Substitutions in a minibinder against peroxiredoxin

The target is a peroxiredoxin from Bacillota: MKATVTWQGGRAFEGETESGHRVLLDASLKAGGGNRGPSPMETVLVALGGCTGIDVVAILEKMRVQVDDLQVILEAGRAEDPPQVFTGVNMVYQLWGVDLPEDKVKRAIELTQEKYCSVLHMINKTAKVDFRYEINPTKP

The starting minibinder is: GRLRRELRAKAERVYELRERAYAMGANGELSERVAEAVEDELAEAFFEFLEAVLKAPWDAEVKRLFRDVWNADDEFSDFIARVRAQ

All structures are computed rather than measured, as is every judgment that a substitution strengthens, weakens or preserves binding.

With asparagine in place of binder Asp40, the complex shows essentially unchanged predicted binding. The aspartate forms a salt bridge with target Arg64, which the neutral amide only grazes, so this bridge appears dispensable. The starting design remains the parent, on which mutants are built until one betters it.

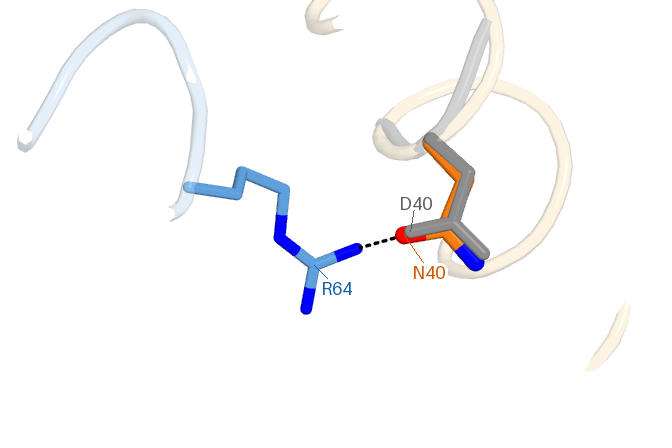
Asparagine (orange) in place of Asp40 (gray), beside target Arg64 (blue). Throughout, dashed lines are the polar contacts of just the one model drawn; only those that persist from model to model count as bonds in the text.

With isoleucine in place of Leu17 and alanine in place of Val53, the binder is predicted to bind better. Position 17 has no lasting target contact in either form. Val53 and binder Trp58 give up backbone-mediated hydrogen bonds with target Lys115, while binder Trp70 gains packing against target Tyr116. A small resettling may favor that aromatic contact, but neither substitution can be credited alone. This mutant becomes the parent.

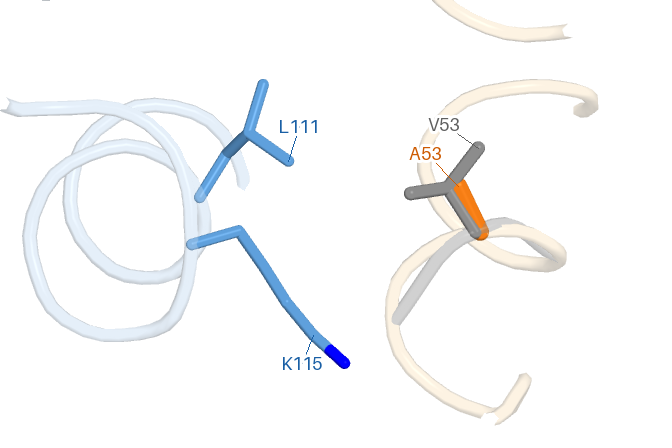
Alanine in place of Val53, near target Leu111 and Lys115.

The mutant with aspartate in place of Glu39 and methionine in place of Phe66 is a weaker predicted binder than the parent. Both positions keep their target partners, Arg64 for the acid and Leu111 and Tyr116 for the hydrophobic residue. Other contacts are both gained and lost, leaving no clear explanation.

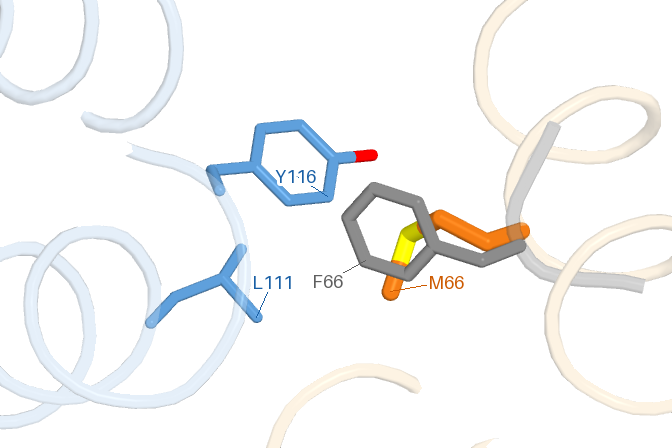
Methionine in place of Phe66, near target Leu111 and Tyr116.

Glutamate in place of Arg33 leaves computed affinity about the same, and the parent is kept. Neither residue steadily touches the target, which probably explains why the charge reversal is tolerated.

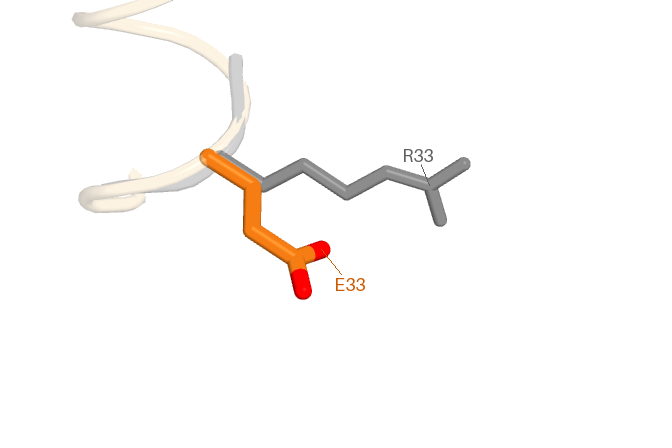
Glutamate in place of Arg33, with no target residue close enough to draw.

With glutamate in place of Leu50 and tyrosine in place of Leu54, the complex shows severely impaired predicted binding. In the parent, both helix 2 leucines lie against target Arg107 and Leu111, and Leu54 also reaches target Glu110. The mutant cannot be placed reliably on the target. Burying a charge, inserting a bulky ring, or both may disrupt this nonpolar packing.

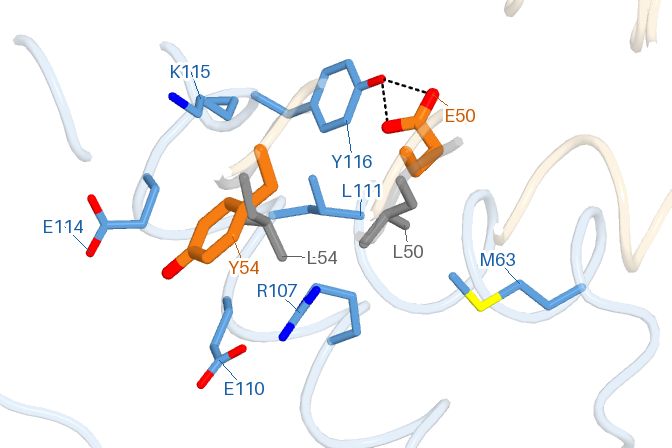
Glutamate and tyrosine in place of Leu50 and Leu54, near target Arg107, Glu110 and Leu111.

With glutamate in place of Phe47, the binder is expected to bind worse. The ring rests against target Met63, Asp103, Lys104 and Arg107. Glutamate forms salt bridges with the two basic residues but lies close to the like charge of Asp103, and binder Glu44 loses its own bridge to Lys104. Neighboring packing also thins, suggesting that new ion pairs do not compensate for the aromatic surface.

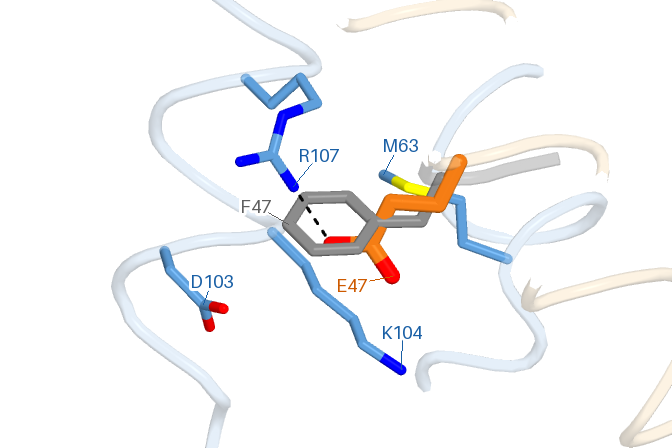
Glutamate in place of Phe47, among target Met63, Asp103, Lys104 and Arg107.

The mutant with glutamine in place of Asp74 is a weaker predicted binder than the parent. A salt bridge from helix 3 to target Lys62 gives way to a glancing contact, so the negative charge seems to matter here.

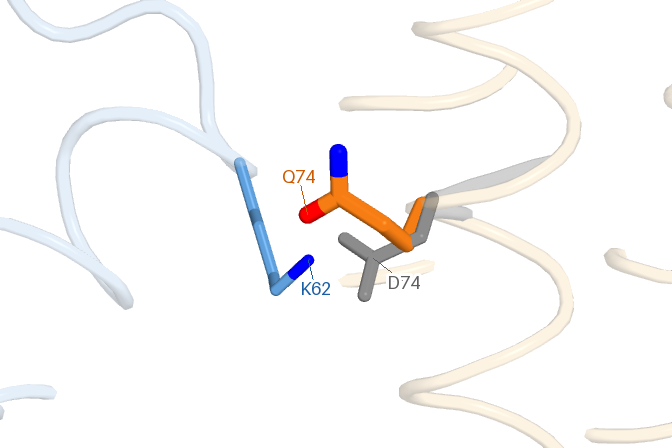
Glutamine in place of Asp74, beside target Lys62.

Valine in place of Leu50, together with phenylalanine in place of Trp58, keeps computed affinity about level, and the parent stands. Valine retains packing with target Arg107 and Leu111 and adds target Met63, while either ring at loop position 58 lies against target Lys115. The substitutions could each be neutral, or they could cancel.

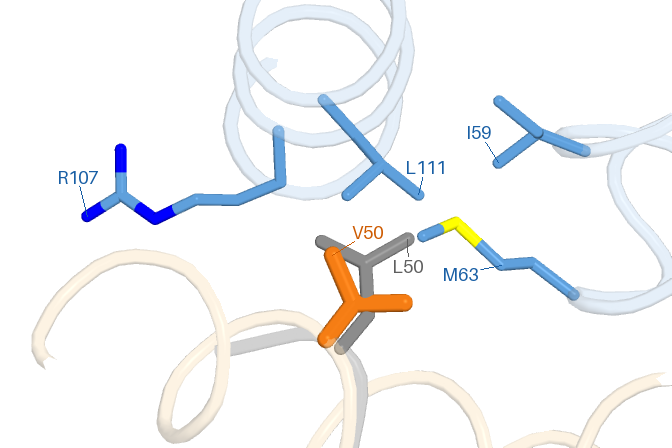
Valine in place of Leu50 in the double mutant, near target Met63, Arg107 and Leu111.

With tyrosine in place of Asp73, the complex shows greatly impaired predicted binding. Tyrosine still lies against target Lys62 and hydrogen-bonds to its backbone, but the salt bridge is gone. Binder Ala56 and Trp58 also lose contact with target Lys115. As at position 74, a neutral partner for Lys62 appears inferior to a carboxylate.

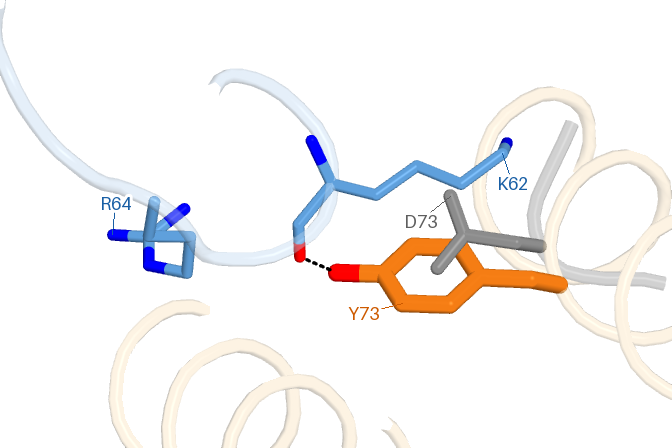
Tyrosine in place of Asp73, near target Lys62 and Arg64.

With valine in place of Leu50 as the sole substitution, the binder is predicted to bind better and becomes the parent. In this model the side chain keeps target Leu111 and trades target Arg107 for Met63, perhaps fitting more snugly between two nonpolar residues. The result implies that phenylalanine at position 58 offset this gain in the earlier pair.

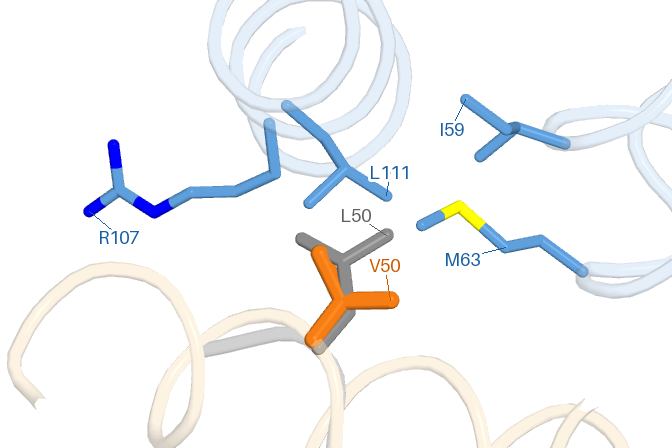
Valine in place of Leu50, near target Ile59, Met63, Arg107 and Leu111.

The mutant with isoleucine in place of Val50 and histidine in place of Glu51 is a far weaker predicted binder than the parent. Isoleucine keeps target Leu111 but loses Met63, and histidine offers target Arg107 a hydrogen bond where glutamate makes a salt bridge. Either loss, or both, may be responsible.

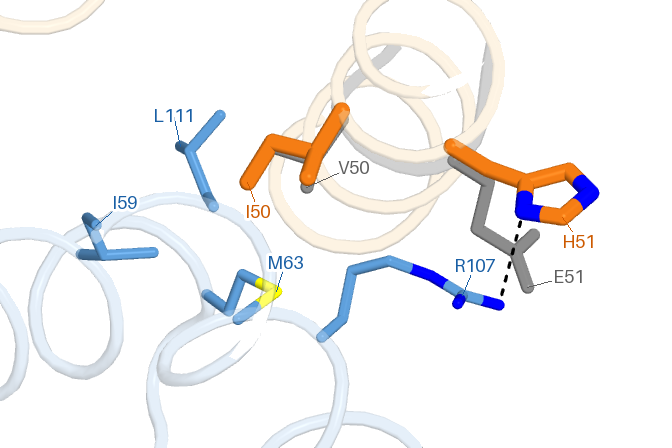
Isoleucine and histidine in place of Val50 and Glu51, near target Met63, Arg107 and Leu111.

Isoleucine in place of Ala43, with lysine in place of Glu44, sharply lowers computed affinity. In the parent, Ala43 sits against target Met63 and Arg64, and Glu44 pairs with target Lys104. No dependable binding arrangement emerges for the mutant, so crowding at position 43 and charge repulsion at 44 remain conjectures.

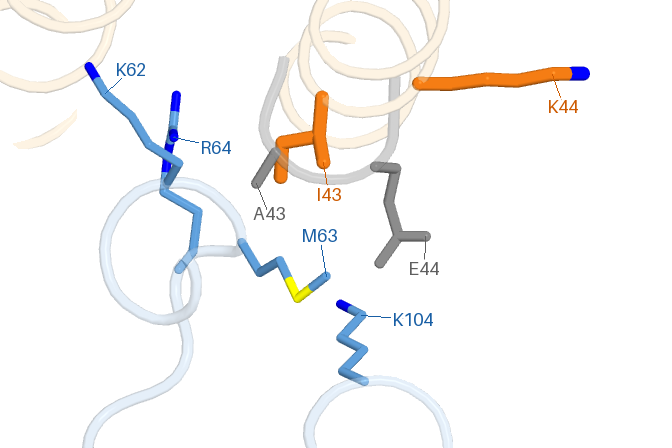
Isoleucine and lysine in place of Ala43 and Glu44, near target Met63, Arg64 and Lys104.

With arginine in place of Trp58, the complex shows impaired predicted binding. The indole lies along target Lys115, whereas arginine contacts target Glu114, hydrogen-bonds to its backbone and brings a positive charge near the lysine. Repulsion and lost packing probably outweigh the new bond.

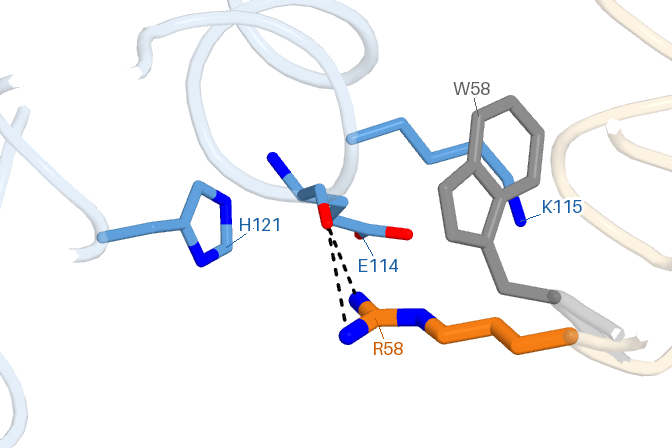
Arginine in place of Trp58, near target Glu114, Lys115 and His121.

With aspartate in place of Ala43 and tryptophan in place of Phe46, the binder is expected to bind far worse. Aspartate adds a salt bridge to target Arg64, but binder positions 46 and 50 both lose their packing with target Met63. That loss may be the cost, though this pair alone cannot show which substitution causes it.

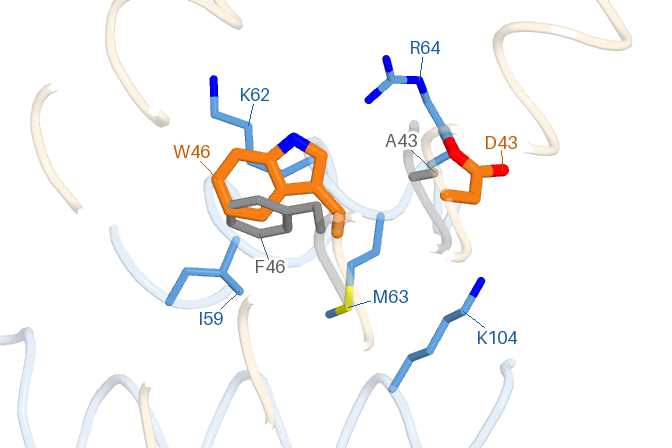
Aspartate and tryptophan in place of Ala43 and Phe46, near target Lys62, Met63 and Arg64.

The mutant with only tryptophan in place of Phe46 is comparable to the parent in predicted binding and is not carried forward. Either ring covers target Lys62 and Met63, although surrounding contacts shift. This implicates aspartate in the preceding pair, alone or in concert with tryptophan, perhaps because a carboxylate sits poorly against Met63.

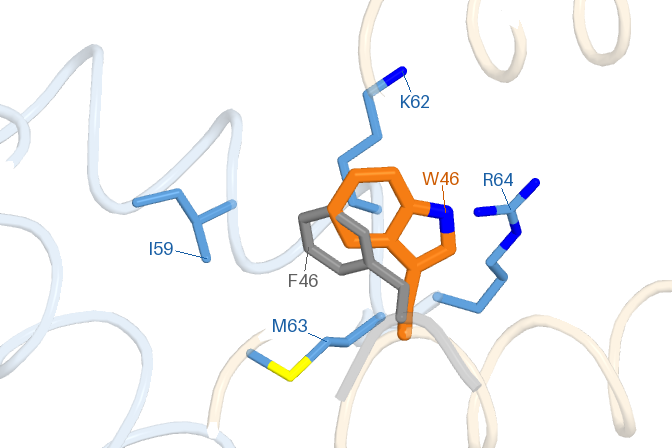
Tryptophan in place of Phe46, near target Lys62 and Met63.

Tryptophan in place of Phe46, combined with isoleucine in place of Glu51, lowers computed affinity. Isoleucine still touches target Arg107 but cannot form the salt bridge, and position 46 loses target Met63. Since tryptophan alone is tolerated, removal of the glutamate is the likelier cause.

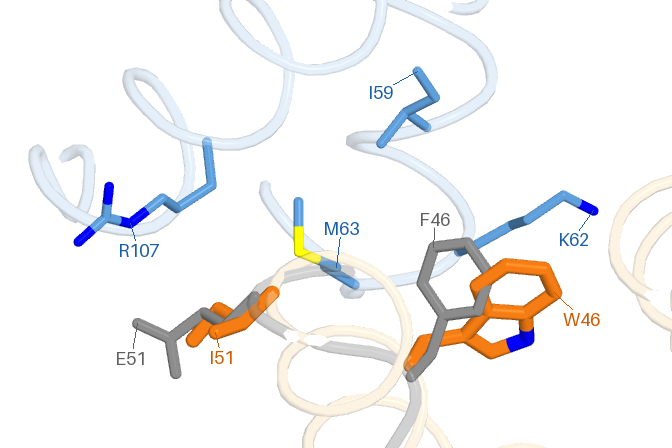
Tryptophan and isoleucine in place of Phe46 and Glu51, near target Lys62, Met63 and Arg107.

With asparagine in place of Trp58, the complex shows severely impaired predicted binding. Packing against target Lys115 is exchanged for a hydrogen bond to it. Taken with phenylalanine and arginine, this suggests that the site favors a broad ring, which can cover the lysine's hydrocarbon stem.

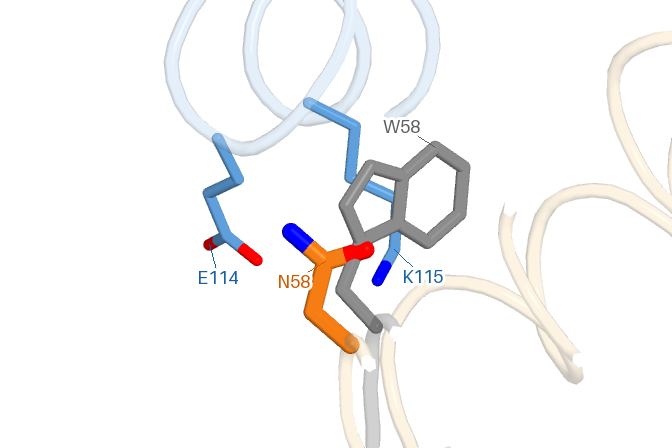
Asparagine in place of Trp58, near target Glu114 and Lys115.

With glycine in place of Ala43, the binder is predicted to bind better and becomes the parent. Alanine rests on target Met63 and Arg64, which glycine only brushes. Arg64 gains packing with binder Leu42 and a salt bridge with Asp73, while losing packing with Glu39 and its bridge with Asp40. Binder Phe46 also leaves Met63. Although glycine usually costs helix stability, removing the methyl group may let the target's arginine settle more favorably.

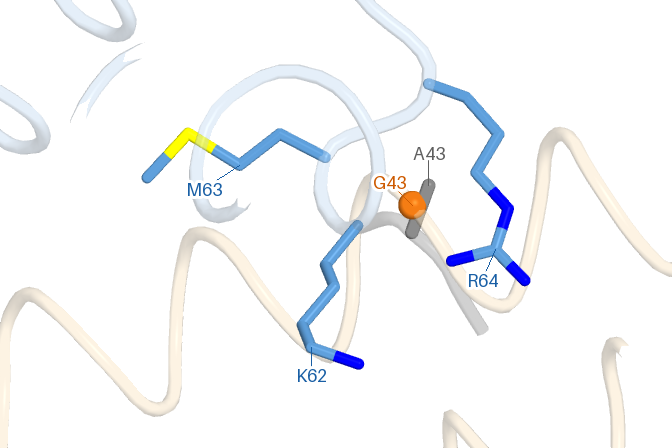
Glycine in place of Ala43, near target Lys62, Met63 and Arg64.

The mutant with asparagine in place of Gly43 and tryptophan in place of Phe47 is a far weaker predicted binder than the parent. Its position on the target is too uncertain for contacts to be read. Both substitutions add bulk beside target Met63, so crowding is plausible but cannot be assigned to either.

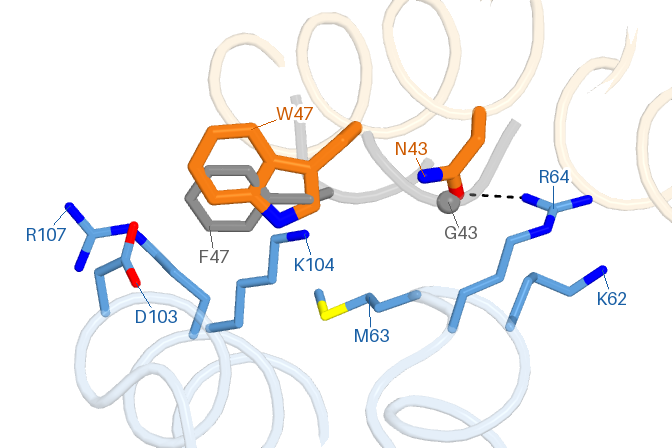
Asparagine and tryptophan in place of Gly43 and Phe47, near target Met63, Arg64, Lys104 and Arg107.

The best design overall carries Ile17, Gly43, Val50 and Ala53. It is predicted to bind far better than the starting design, and its interface is modelled with confidence. Its sequence is: GRLRRELRAKAERVYEIRERAYAMGANGELSERVAEAVEDELGEAFFEFVEAALKAPWDAEVKRLFRDVWNADDEFSDFIARVRAQ

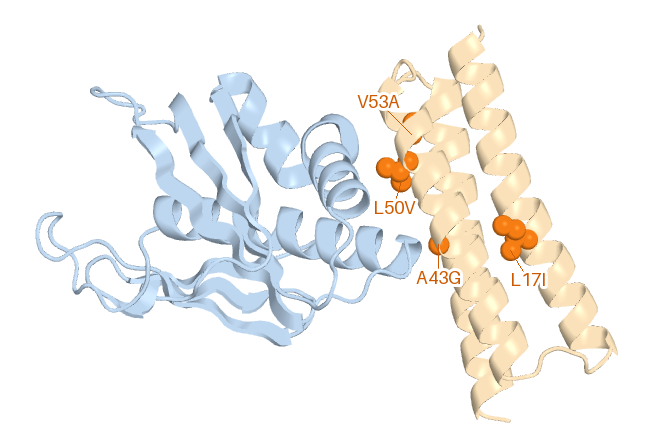
The final complex, with the target pale blue, the binder pale orange and side chains that differ from the start as orange spheres.

Against this target, the predictions favor a closely fitted nonpolar face accompanied by acidic residues. On binder helix 2, they favor phenylalanine at 47 and compact valine at 50 against target Met63 and Arg107, with either phenylalanine or tryptophan at 46 and very little bulk, preferably glycine, at 43. In the loop, tryptophan at 58 is the preferred partner for target Lys115. Binder Leu54, Phe66 and Trp70 complete the packing around target Leu111 and Tyr116, though none is tested alone.

The acids that appear to matter most are binder Asp73 and Asp74, facing target Lys62, and Glu51, facing target Arg107. Binder Glu39 and Glu44 pair with target Arg64 and Lys104, but their individual worth is unresolved. The predictions disfavor neutralizing the key acids, adding charge or bulk around positions 43, 47 and 50, and trading aromatic packing for polar contacts, even when a new salt bridge or hydrogen bond results.